The starting design is a 93-residue helical minibinder that lays its first two helices against a mostly helical face of the ribosomal processing cysteine protease Prp.

Target sequence: MIRIEIYRGQDGRIERFSVEGHAEYDEPGKDIVCAGVSAVTVGAVNAVEALTGHVLGTDMEHGLLLVTIPKELEAEIDAKMQLLLEGMVVMLQTIEQSYGAYIAITYH

Starting design: SSDDTKKEVIDALGEIFKEAAKKLKAVVEAADDDDDDDDDDLLEEAVDLLKILKEGYKFAVKIIDEDLAEEYADKIEDLFEEAKEDLGLEGLG

Here is the predicted structure of the unmutated complex.
């Protein structure tokens, strides 16, 4: 199972997210669920960098992707970043709706 | 202008969708090199996930702005059809 955790501040702003595990939908190399989740999450990190010029703090350890969002951003940049991350969350939720045996999203 | 910001974000989500299609294509192509005769099922599964990502992209755009969602509706369908063609659906059956 892939476990995705979304961490929000008191204002609802996304502050951090993590992706860990394997869907086990199919063998490694054929697992389209793992590929789709990876594409959306890593793609969102890359898109944030392209849109804002900010490289997000990422940590890769034992198949864990951990992404930390900077707190002190200019308002316009923060709005772009948050809106894109909310889009990422919606796309992940759509995957979860169809592949719920293989992916779980938890909100903090 | 908040509309310009929203359009930039929507276009970036479109790039995420296009990169997802490329990754799914790479998965399907790598399986073809693997002597597995059942790879047609993997292509169909990749297309099914691509449809789900298309619907997720459409919904994300709608949450951002309903008027822009109407403006982008045809573009999103065109991106999906292009991604399906890139998966090589015509060549695999």
């Amino acid at each position: 199972m892939i476990r995705i955790e979304i961490y929000r501040g008191q204002d609802g702003r996304i502050e951090r997210f993590s992706v860990e595990g394997h869907a086990e939908y199919d063998e490694p190399g054929k697992d389209i669920v793992c590929a789709g989740v990876s594409a959306v999450t890593v793609g969102a990190v890359n898109a944030v960098e392209a849109l804002t010029g900010h490289v997000l703090g990422t940590d890769m350890e034992h198949g864990l992707l951990l992404v930390t969002i900077p707190k002190e951003l200019e308002a316009e940049i923060d709005a772009k970043m948050q809106l894109l991350l909310e889009g990422m969350v919606v796309m992940l939720q759509t995957i979860e709706q169809s592949y719920g045996a293989y992916i779980a999203i938890t909100y903090h | 202008s908040s509309d310009d910001t929203k359009k930039e974000v929507i276009d970036a989500l479109g790039e995420i969708f296009k990169e997802a299609a490329k990754k799914l294509k790479a998965v399907v192509e790598a399986a073809d090199d693997d002597d597995d005769d059942d790879d047609d099922d993997l292509l169909e599964e990749a297309v099914d996930l691509l449809k789900i990502l298309k619907e997720g992209y459409k919904f994300a755009v709608k949450i951002i702005d309903e008027d822009l969602a109407e403006e982008y509706a045809d573009k999103i369908e065109d991106l999906f059809e292009e991604a399906k063609e890139d998966l090589g659906l015509e060549g695999l059956g």

Binder helix 1 runs from the target's Lys80 and Leu84, past Val40 and Gly43, to Ile32 and Lys30. Helix 2 travels back from the target's Ile32, past Tyr99, Ile95 and Val90, to Leu83. The contacts are mainly hydrophobic, with salt bridges from binder Glu8 to target Lys80 and from binder Asp36 to target Lys30. All structures and changes in binding described here come from computation rather than experiment.

Each mutant is built on the baseline, the best design so far, and compared with it. Substitutions always refer to the binder.

## Mutant 1

What happens with A12I in helix 1 and D36N in the following loop?

Prediction: Computed affinity decreases, so neither substitution is kept. Ile12 packs against target Leu51 and Leu84, where alanine only grazes the surface, but binder Ile16 loses target Ala47. Neutral Asn36 also gives up the salt bridge to target Lys30. Either loss could outweigh the added packing.

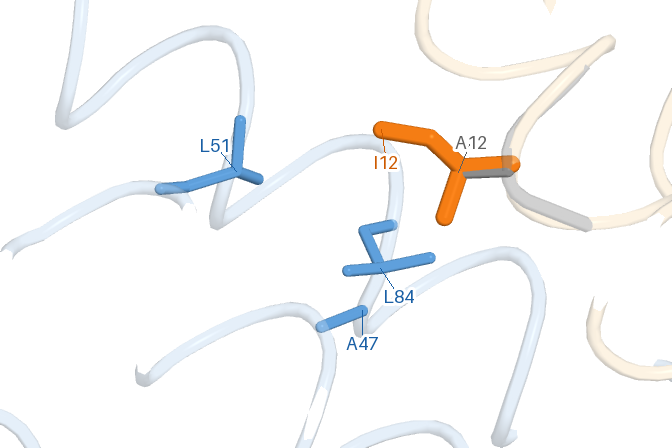
A12I beside target Ala47, Leu51 and Leu84, with the old side chain gray, the new one orange and target residues blue. Each close-up shows one of several predicted models, with close polar atoms joined by dashes; the text counts only contacts that most of the models share.

## Mutant 2

How does G56F, in helix 2, affect binding?

Prediction: Modelled affinity decreases sharply, and Gly56 stays. The glycine lightly touches target Val90, Met91 and Thr94. The mutant cannot be placed reliably on the target, so its contacts are unknown, but there is probably too little room for a ring between these helices.

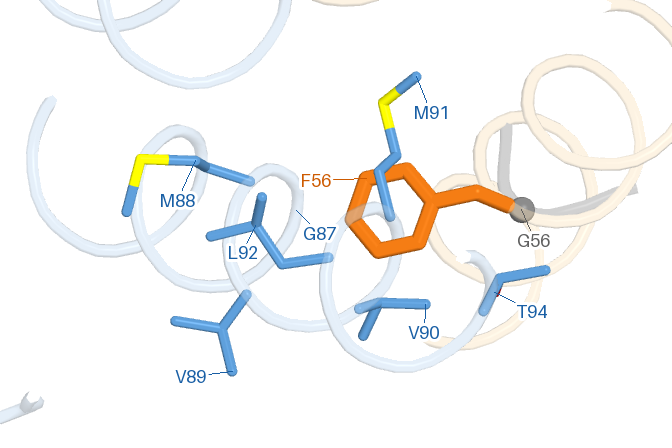
G56F overlaid on the baseline pose, near target Gly87, Val90, Met91 and Thr94.

## Mutant 3

What does L49R do in helix 2?

Prediction: There is a large decrease in predicted affinity, and the baseline stands. Leu49 rests against target Ile32 and Tyr99. Arginine keeps both contacts and hydrogen bonds to the backbone of target Ile32 and Val33. Those bonds probably fail to repay the cost of taking a charged group out of water and into a hydrophobic site.

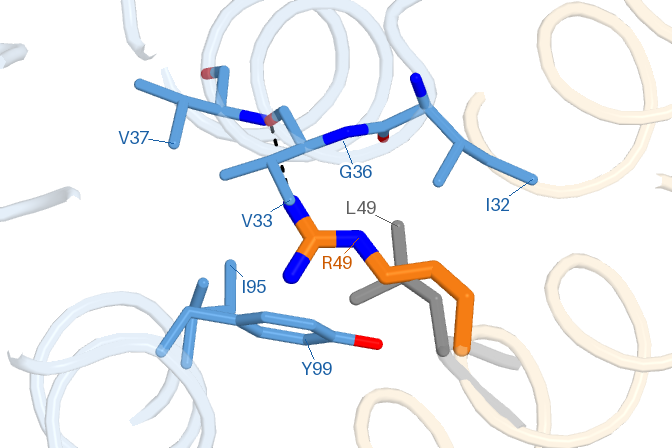
L49R among target Ile32, Val33, Ile95 and Tyr99.

## Mutant 4

What follows from pairing I16V in helix 1 with I52K in helix 2?

Prediction: Expected affinity decreases greatly, so both isoleucines remain. The shorter Val16 holds target Val40 and Gly43 but loses Ala44 and Ala47. Lys52 hydrogen bonds to target Ser98 while giving up isoleucine's packing on Thr94 and Tyr99. Both positions lose nonpolar contact, and their effects cannot be separated.

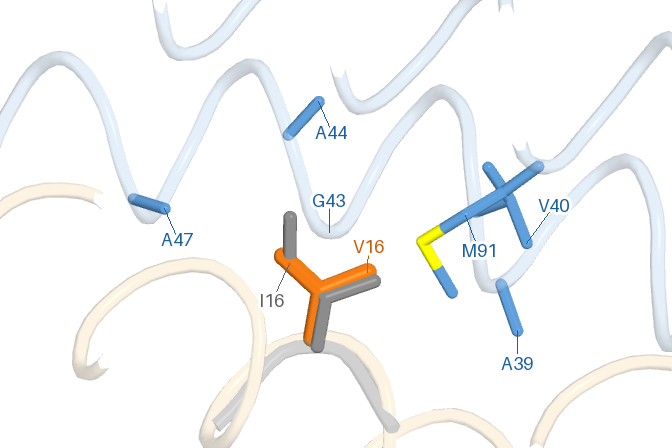
I16V facing target Val40, Gly43, Ala44 and Ala47.

## Mutant 5

How does the design respond to L13I in helix 1 with L53R in helix 2?

Prediction: The pair causes a steep decrease in computed affinity and is dropped. In the baseline, Leu13 lies against target Gly87 and Leu53 against target Ile95. The mutant has no dependable bound structure. Burying arginine's charge is a plausible cause, although isoleucine's different branching may contribute.

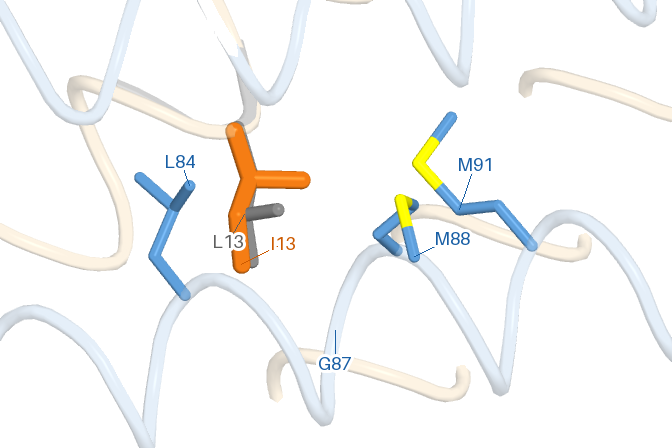
L13I overlaid on the baseline pose, with target Leu84, Gly87, Met88 and Met91.

## Mutant 6

What is the effect of A46W in helix 2?

Prediction: Modelled affinity decreases, and Ala46 is retained. Alanine and tryptophan both merely brush target Ile32, so the large ring adds no firm packing. The contacts do not explain the decrease.

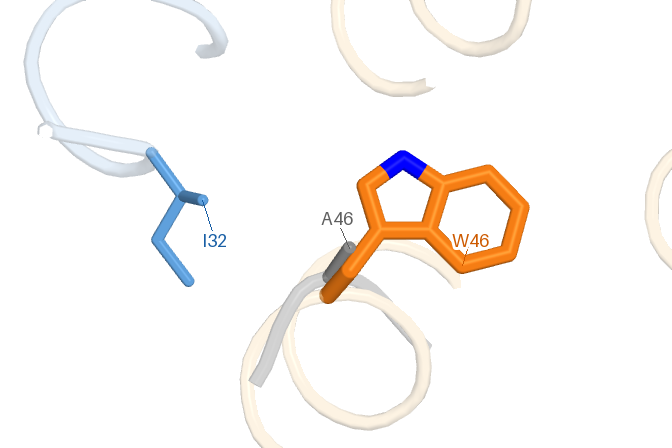
A46W near target Ile32.

## Mutant 7

What happens with E19F in helix 1 and G93Q at the C-terminus?

Prediction: Computed affinity increases, and both substitutions enter the baseline. Glu19 has no lasting target contact, whereas Phe19 covers target Ala39, Val42 and Gly43, whose small, nonpolar character suits a ring. Nearby, binder Ala12 settles onto target Leu84 and binder Ile16 reaches target Met91, while binder Asp34 gains a salt bridge to target Lys30. Position 93 stays free of steady contact, so Phe19 is the likelier cause, though it is not tested alone.

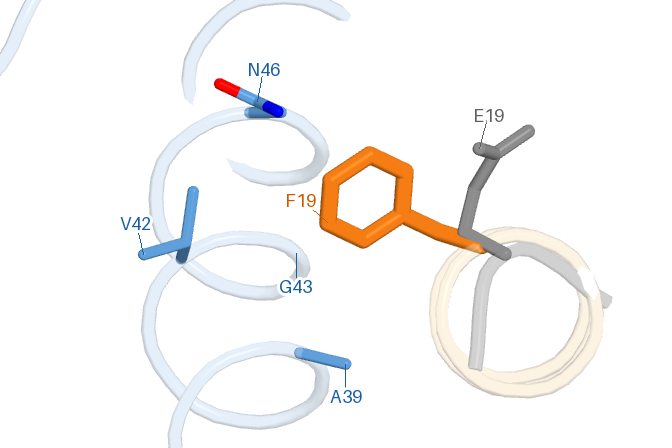
E19F beside target Ala39, Val42, Gly43 and Asn46.

## Mutant 8

How do A12V in helix 1 and L53F in helix 2 act together?

Prediction: Expected affinity decreases markedly, and neither is kept. Val12 adds target Ala47 to its contact with Leu84, and Phe53 adds target Gly36 and Val40 to Ile95. However, binder Ile16 loses target Val40. The larger side chains may crowd an already filled region, and either could be responsible.

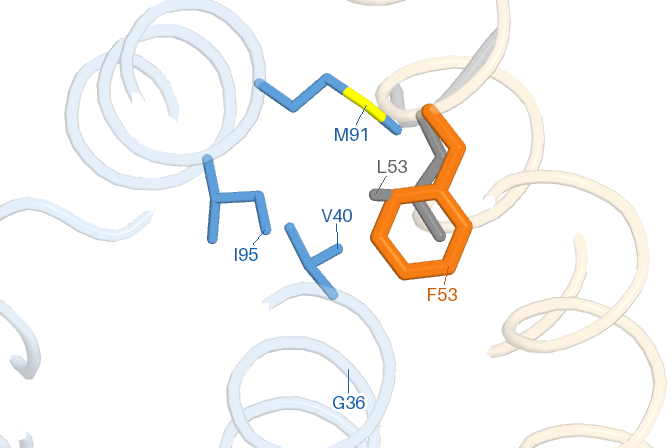
L53F among target Gly36, Val40, Met91 and Ile95.

## Mutant 9

What does L24R do in helix 1?

Prediction: A large decrease in modelled affinity leaves Leu24 in place. Arginine keeps leucine's contact with target Ile32 and reaches Ala35, while binder Ala12 loses target Leu84. Arginine's nonpolar partners cannot offset its charge, and nearby target Lys30 may repel it.

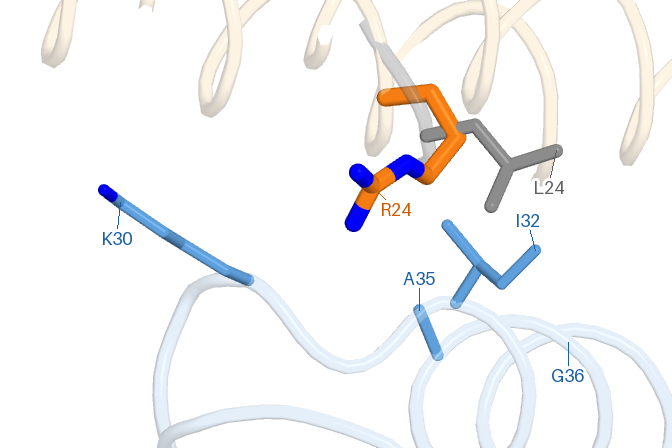
L24R with target Lys30, Ile32, Ala35 and Gly36.

## Mutant 10

What about L24I at the same position?

Prediction: Computed affinity is essentially unchanged, and the baseline keeps leucine. Isoleucine touches target Ile32 more lightly, and the salt bridge from binder Asp34 to target Lys30 disappears. A hydrophobic side chain of the same size seems sufficient, even with looser packing.

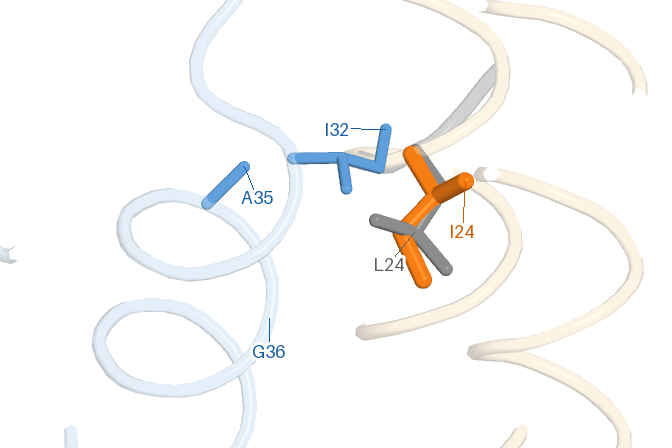
L24I beside target Ile32, Ala35 and Gly36.

## Mutant 11

How does A60S, in helix 2, affect binding?

Prediction: Expected affinity holds about level, so Ala60 stays. Serine sits against target Gly87 and Val90 just as alanine does, presumably because it is nearly as small. Elsewhere, binder Leu53 gains target Met91 and binder Leu49 loses target Tyr99.

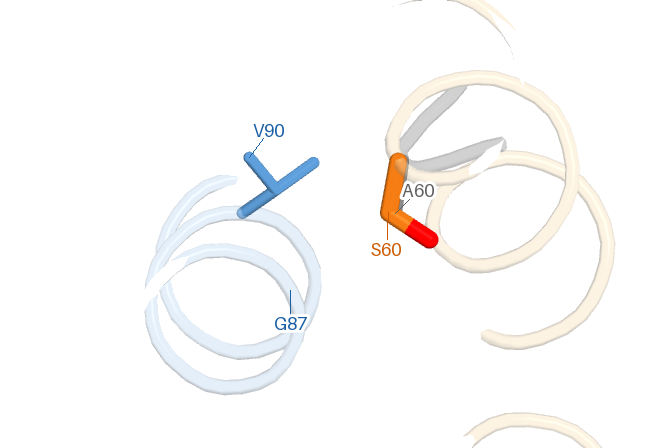
A60S facing target Gly87 and Val90.

## Mutant 12

What follows from F19Y in helix 1?

Prediction: There is no clear change in modelled affinity, and Phe19 remains. Both rings cover target Ala39, Val42 and Gly43. This suggests that the ring supplies the useful surface and tyrosine's hydroxyl matters little.

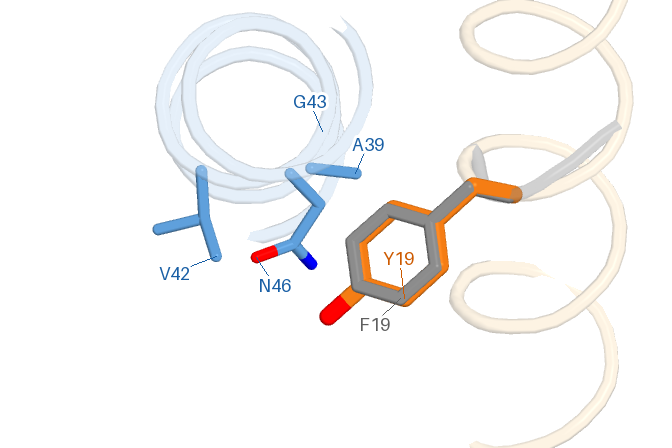
F19Y beside target Ala39, Val42, Gly43 and Asn46.

## Mutant 13

What happens when helix 2 carries both I52M and Y57Q?

Prediction: Computed affinity decreases, and the pair is set aside. Met52 keeps target Ser98 and Tyr99 but trades packing on Thr94 for a backbone hydrogen bond. Position 57 only skims target Met91 before and after, while binder Leu53 gains target Val40 and Met91. These contacts offer no clear cause; methionine's flexibility or the missing tyrosine ring could matter.

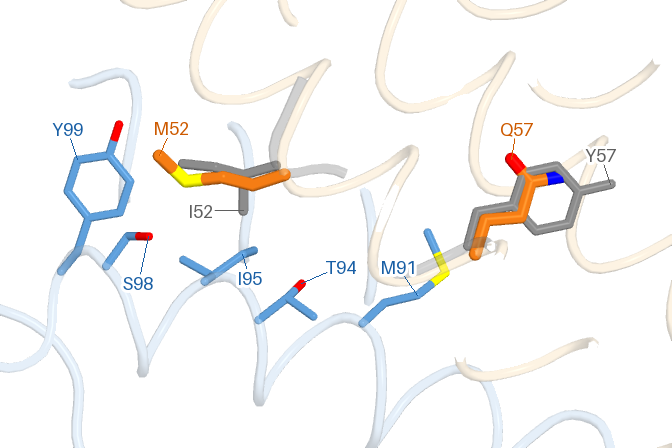
I52M and Y57Q with target Met91, Thr94, Ser98 and Tyr99.

## Mutant 14

How does the design respond to L24N in helix 1?

Prediction: The result is a decrease in predicted affinity, so Leu24 stays. Asparagine makes only faint contact with target Ile32. Binder Asp34 loses its salt bridge to target Lys30, and binder Leu49 loses target Tyr99. Since L24I also loosens the Ile32 contact and loses that bridge without penalty, asparagine's polarity is a likelier explanation.

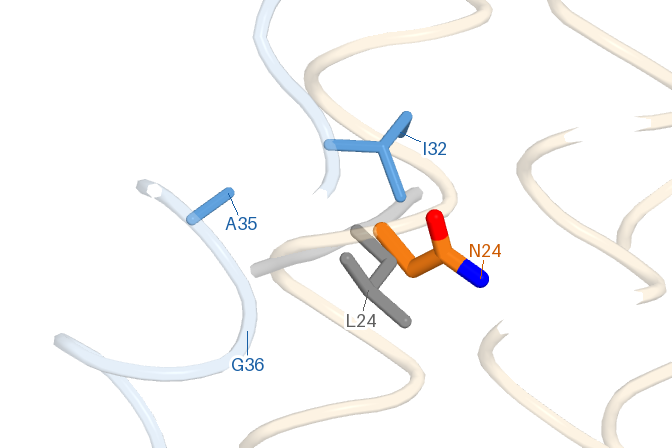
L24N near target Ile32, Ala35 and Gly36.

## Mutant 15

What is the effect of L49F in helix 2?

Prediction: Modelled affinity increases, and Phe49 joins the baseline. It keeps leucine's contacts with target Ile32 and Tyr99, extends to Val33, Gly36 and Ile95, and makes a backbone hydrogen bond with Tyr99. Binder Leu53 shifts from target Ile95 to Val40 and Met91, and binder Asp34 loses its salt bridge. The ring appears to fill a hydrophobic pocket more completely than leucine, without the charge that arginine brings.

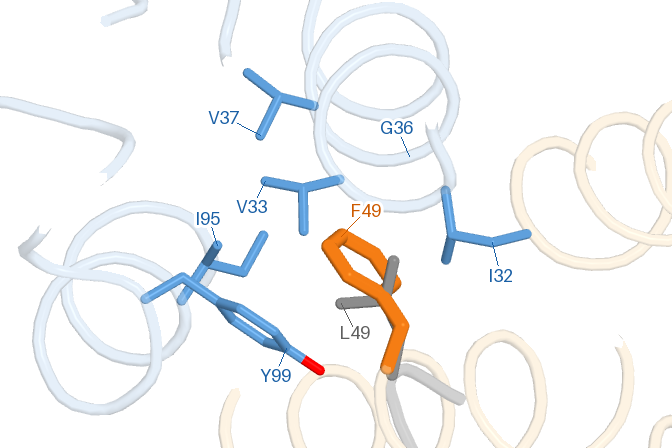
L49F among target Ile32, Val33, Gly36, Ile95 and Tyr99.

## Mutant 16

What does E82D do in helix 3?

Prediction: Expected affinity stays about the same, and Glu82 is retained. Neither side chain makes persistent contact with the target, so shortening it while preserving the charge plausibly has little effect.

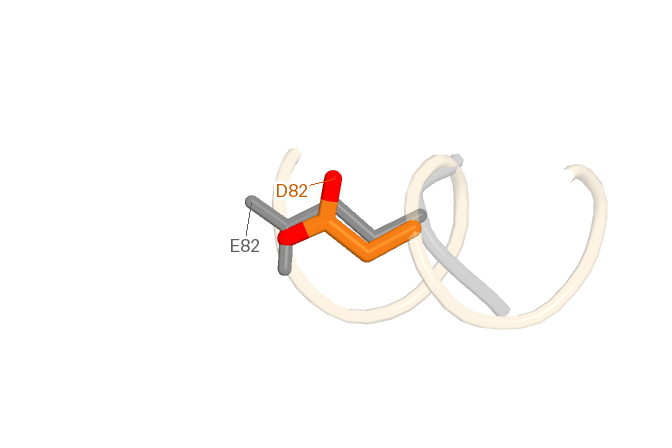
E82D, with no target residue close enough to show.

## Mutant 17

How does I63K, in helix 2, affect binding?

Prediction: Computed affinity hardly moves, leaving Ile63 in the baseline. Both residues lean on target Val90. Lysine's hydrocarbon stem may provide that contact while its charged tip stays in water.

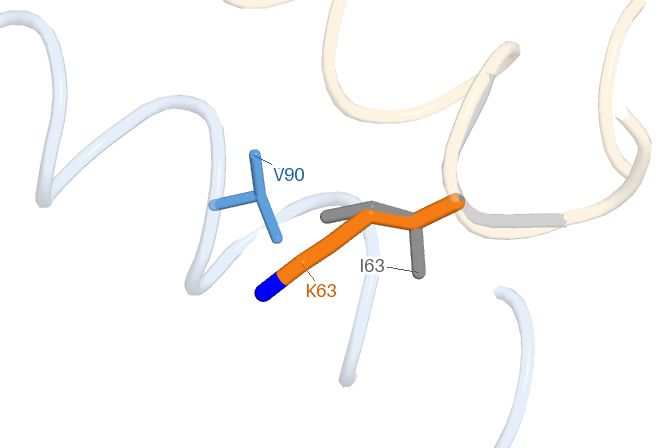
I63K beside target Val90.

## Mutant 18

What follows from combining A30E in helix 1 with L42I in helix 2?

Prediction: The pair leaves modelled affinity much as it is and is not carried forward. Binder position 30 does not engage the target in either form, and Ile42 preserves leucine's packing on target Lys30 and Ile32. Binder Asp34 regains its salt bridge and binder Phe49 reaches target Val37, without evident benefit.

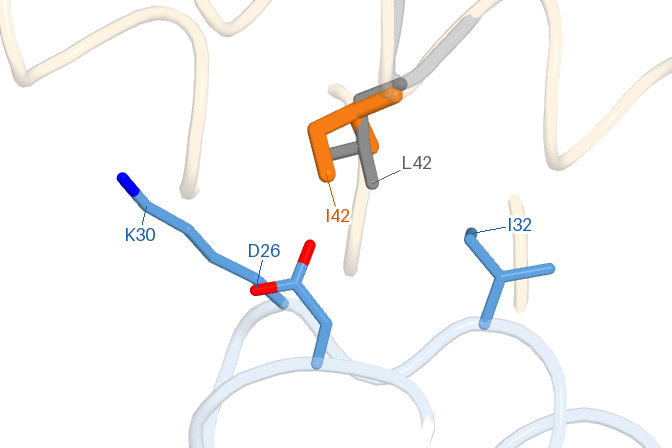
L42I near target Asp26, Lys30 and Ile32.

## Mutant 19

What happens with E15N in helix 1?

Prediction: No appreciable shift in expected affinity results, so Glu15 stays. Neither residue has a stable target contact, which probably makes the charge dispensable. Binder Phe49 again picks up target Val37 to no apparent effect.

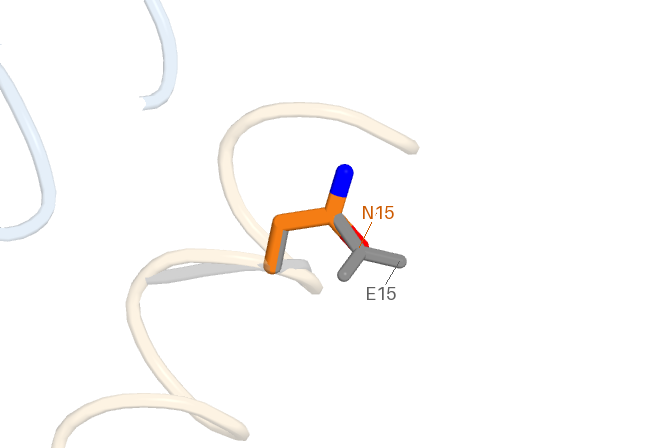
E15N, with no target residue near enough to draw.

## The final design

The best design overall is mutant 15, which carries E19F, L49F and G93Q. Its predicted affinity is higher than the starting design's, and its interface is modelled with confidence.

Final sequence: SSDDTKKEVIDALGEIFKFAAKKLKAVVEAADDDDDDDDDDLLEEAVDFLKILKEGYKFAVKIIDEDLAEEYADKIEDLFEEAKEDLGLEGLQ

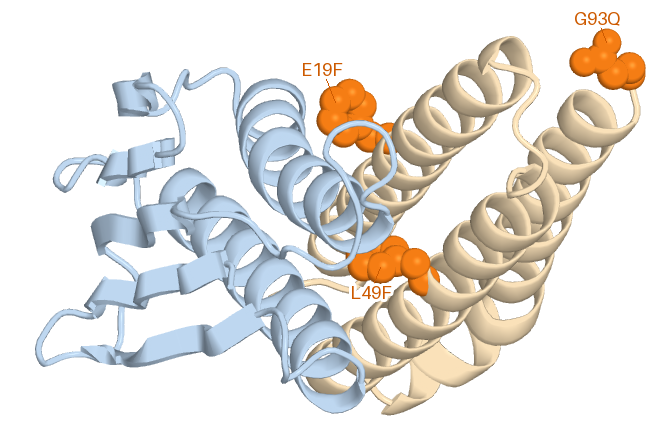
The final complex, with the target pale blue, the binder pale orange and the substituted side chains of E19F, L49F and G93Q as orange spheres.

## What this target wants

The predictions favor two helices with a hydrophobic face and aromatic rings at binder positions 49 and 19. Phe49 fills the space around target Ile32, Val33, Ile95 and Tyr99, and gives the only gain traced to a single substitution. At position 19, phenylalanine or tyrosine covers target Ala39, Val42 and Gly43.

Around these rings, the predictions favor leucine or isoleucine at binder position 24 and glycine over a bulky ring at 56, with alanine or serine accepted at 60. Binder Ala12, Leu13, Ile16, Ile52 and Leu53, along with the Asp36 salt bridge, appear worth preserving, although that evidence comes from paired substitutions. Binder positions 15, 30, 42, 63 and 82 tolerate the changes tried.

The predictions argue against arginine at binder positions 24 and 49, and probably 53, against asparagine at 24, and against large rings at 46 and 56. Extra contacts alone do not ensure higher predicted affinity: added bulk seems to help where it is nonpolar and the target has room for it.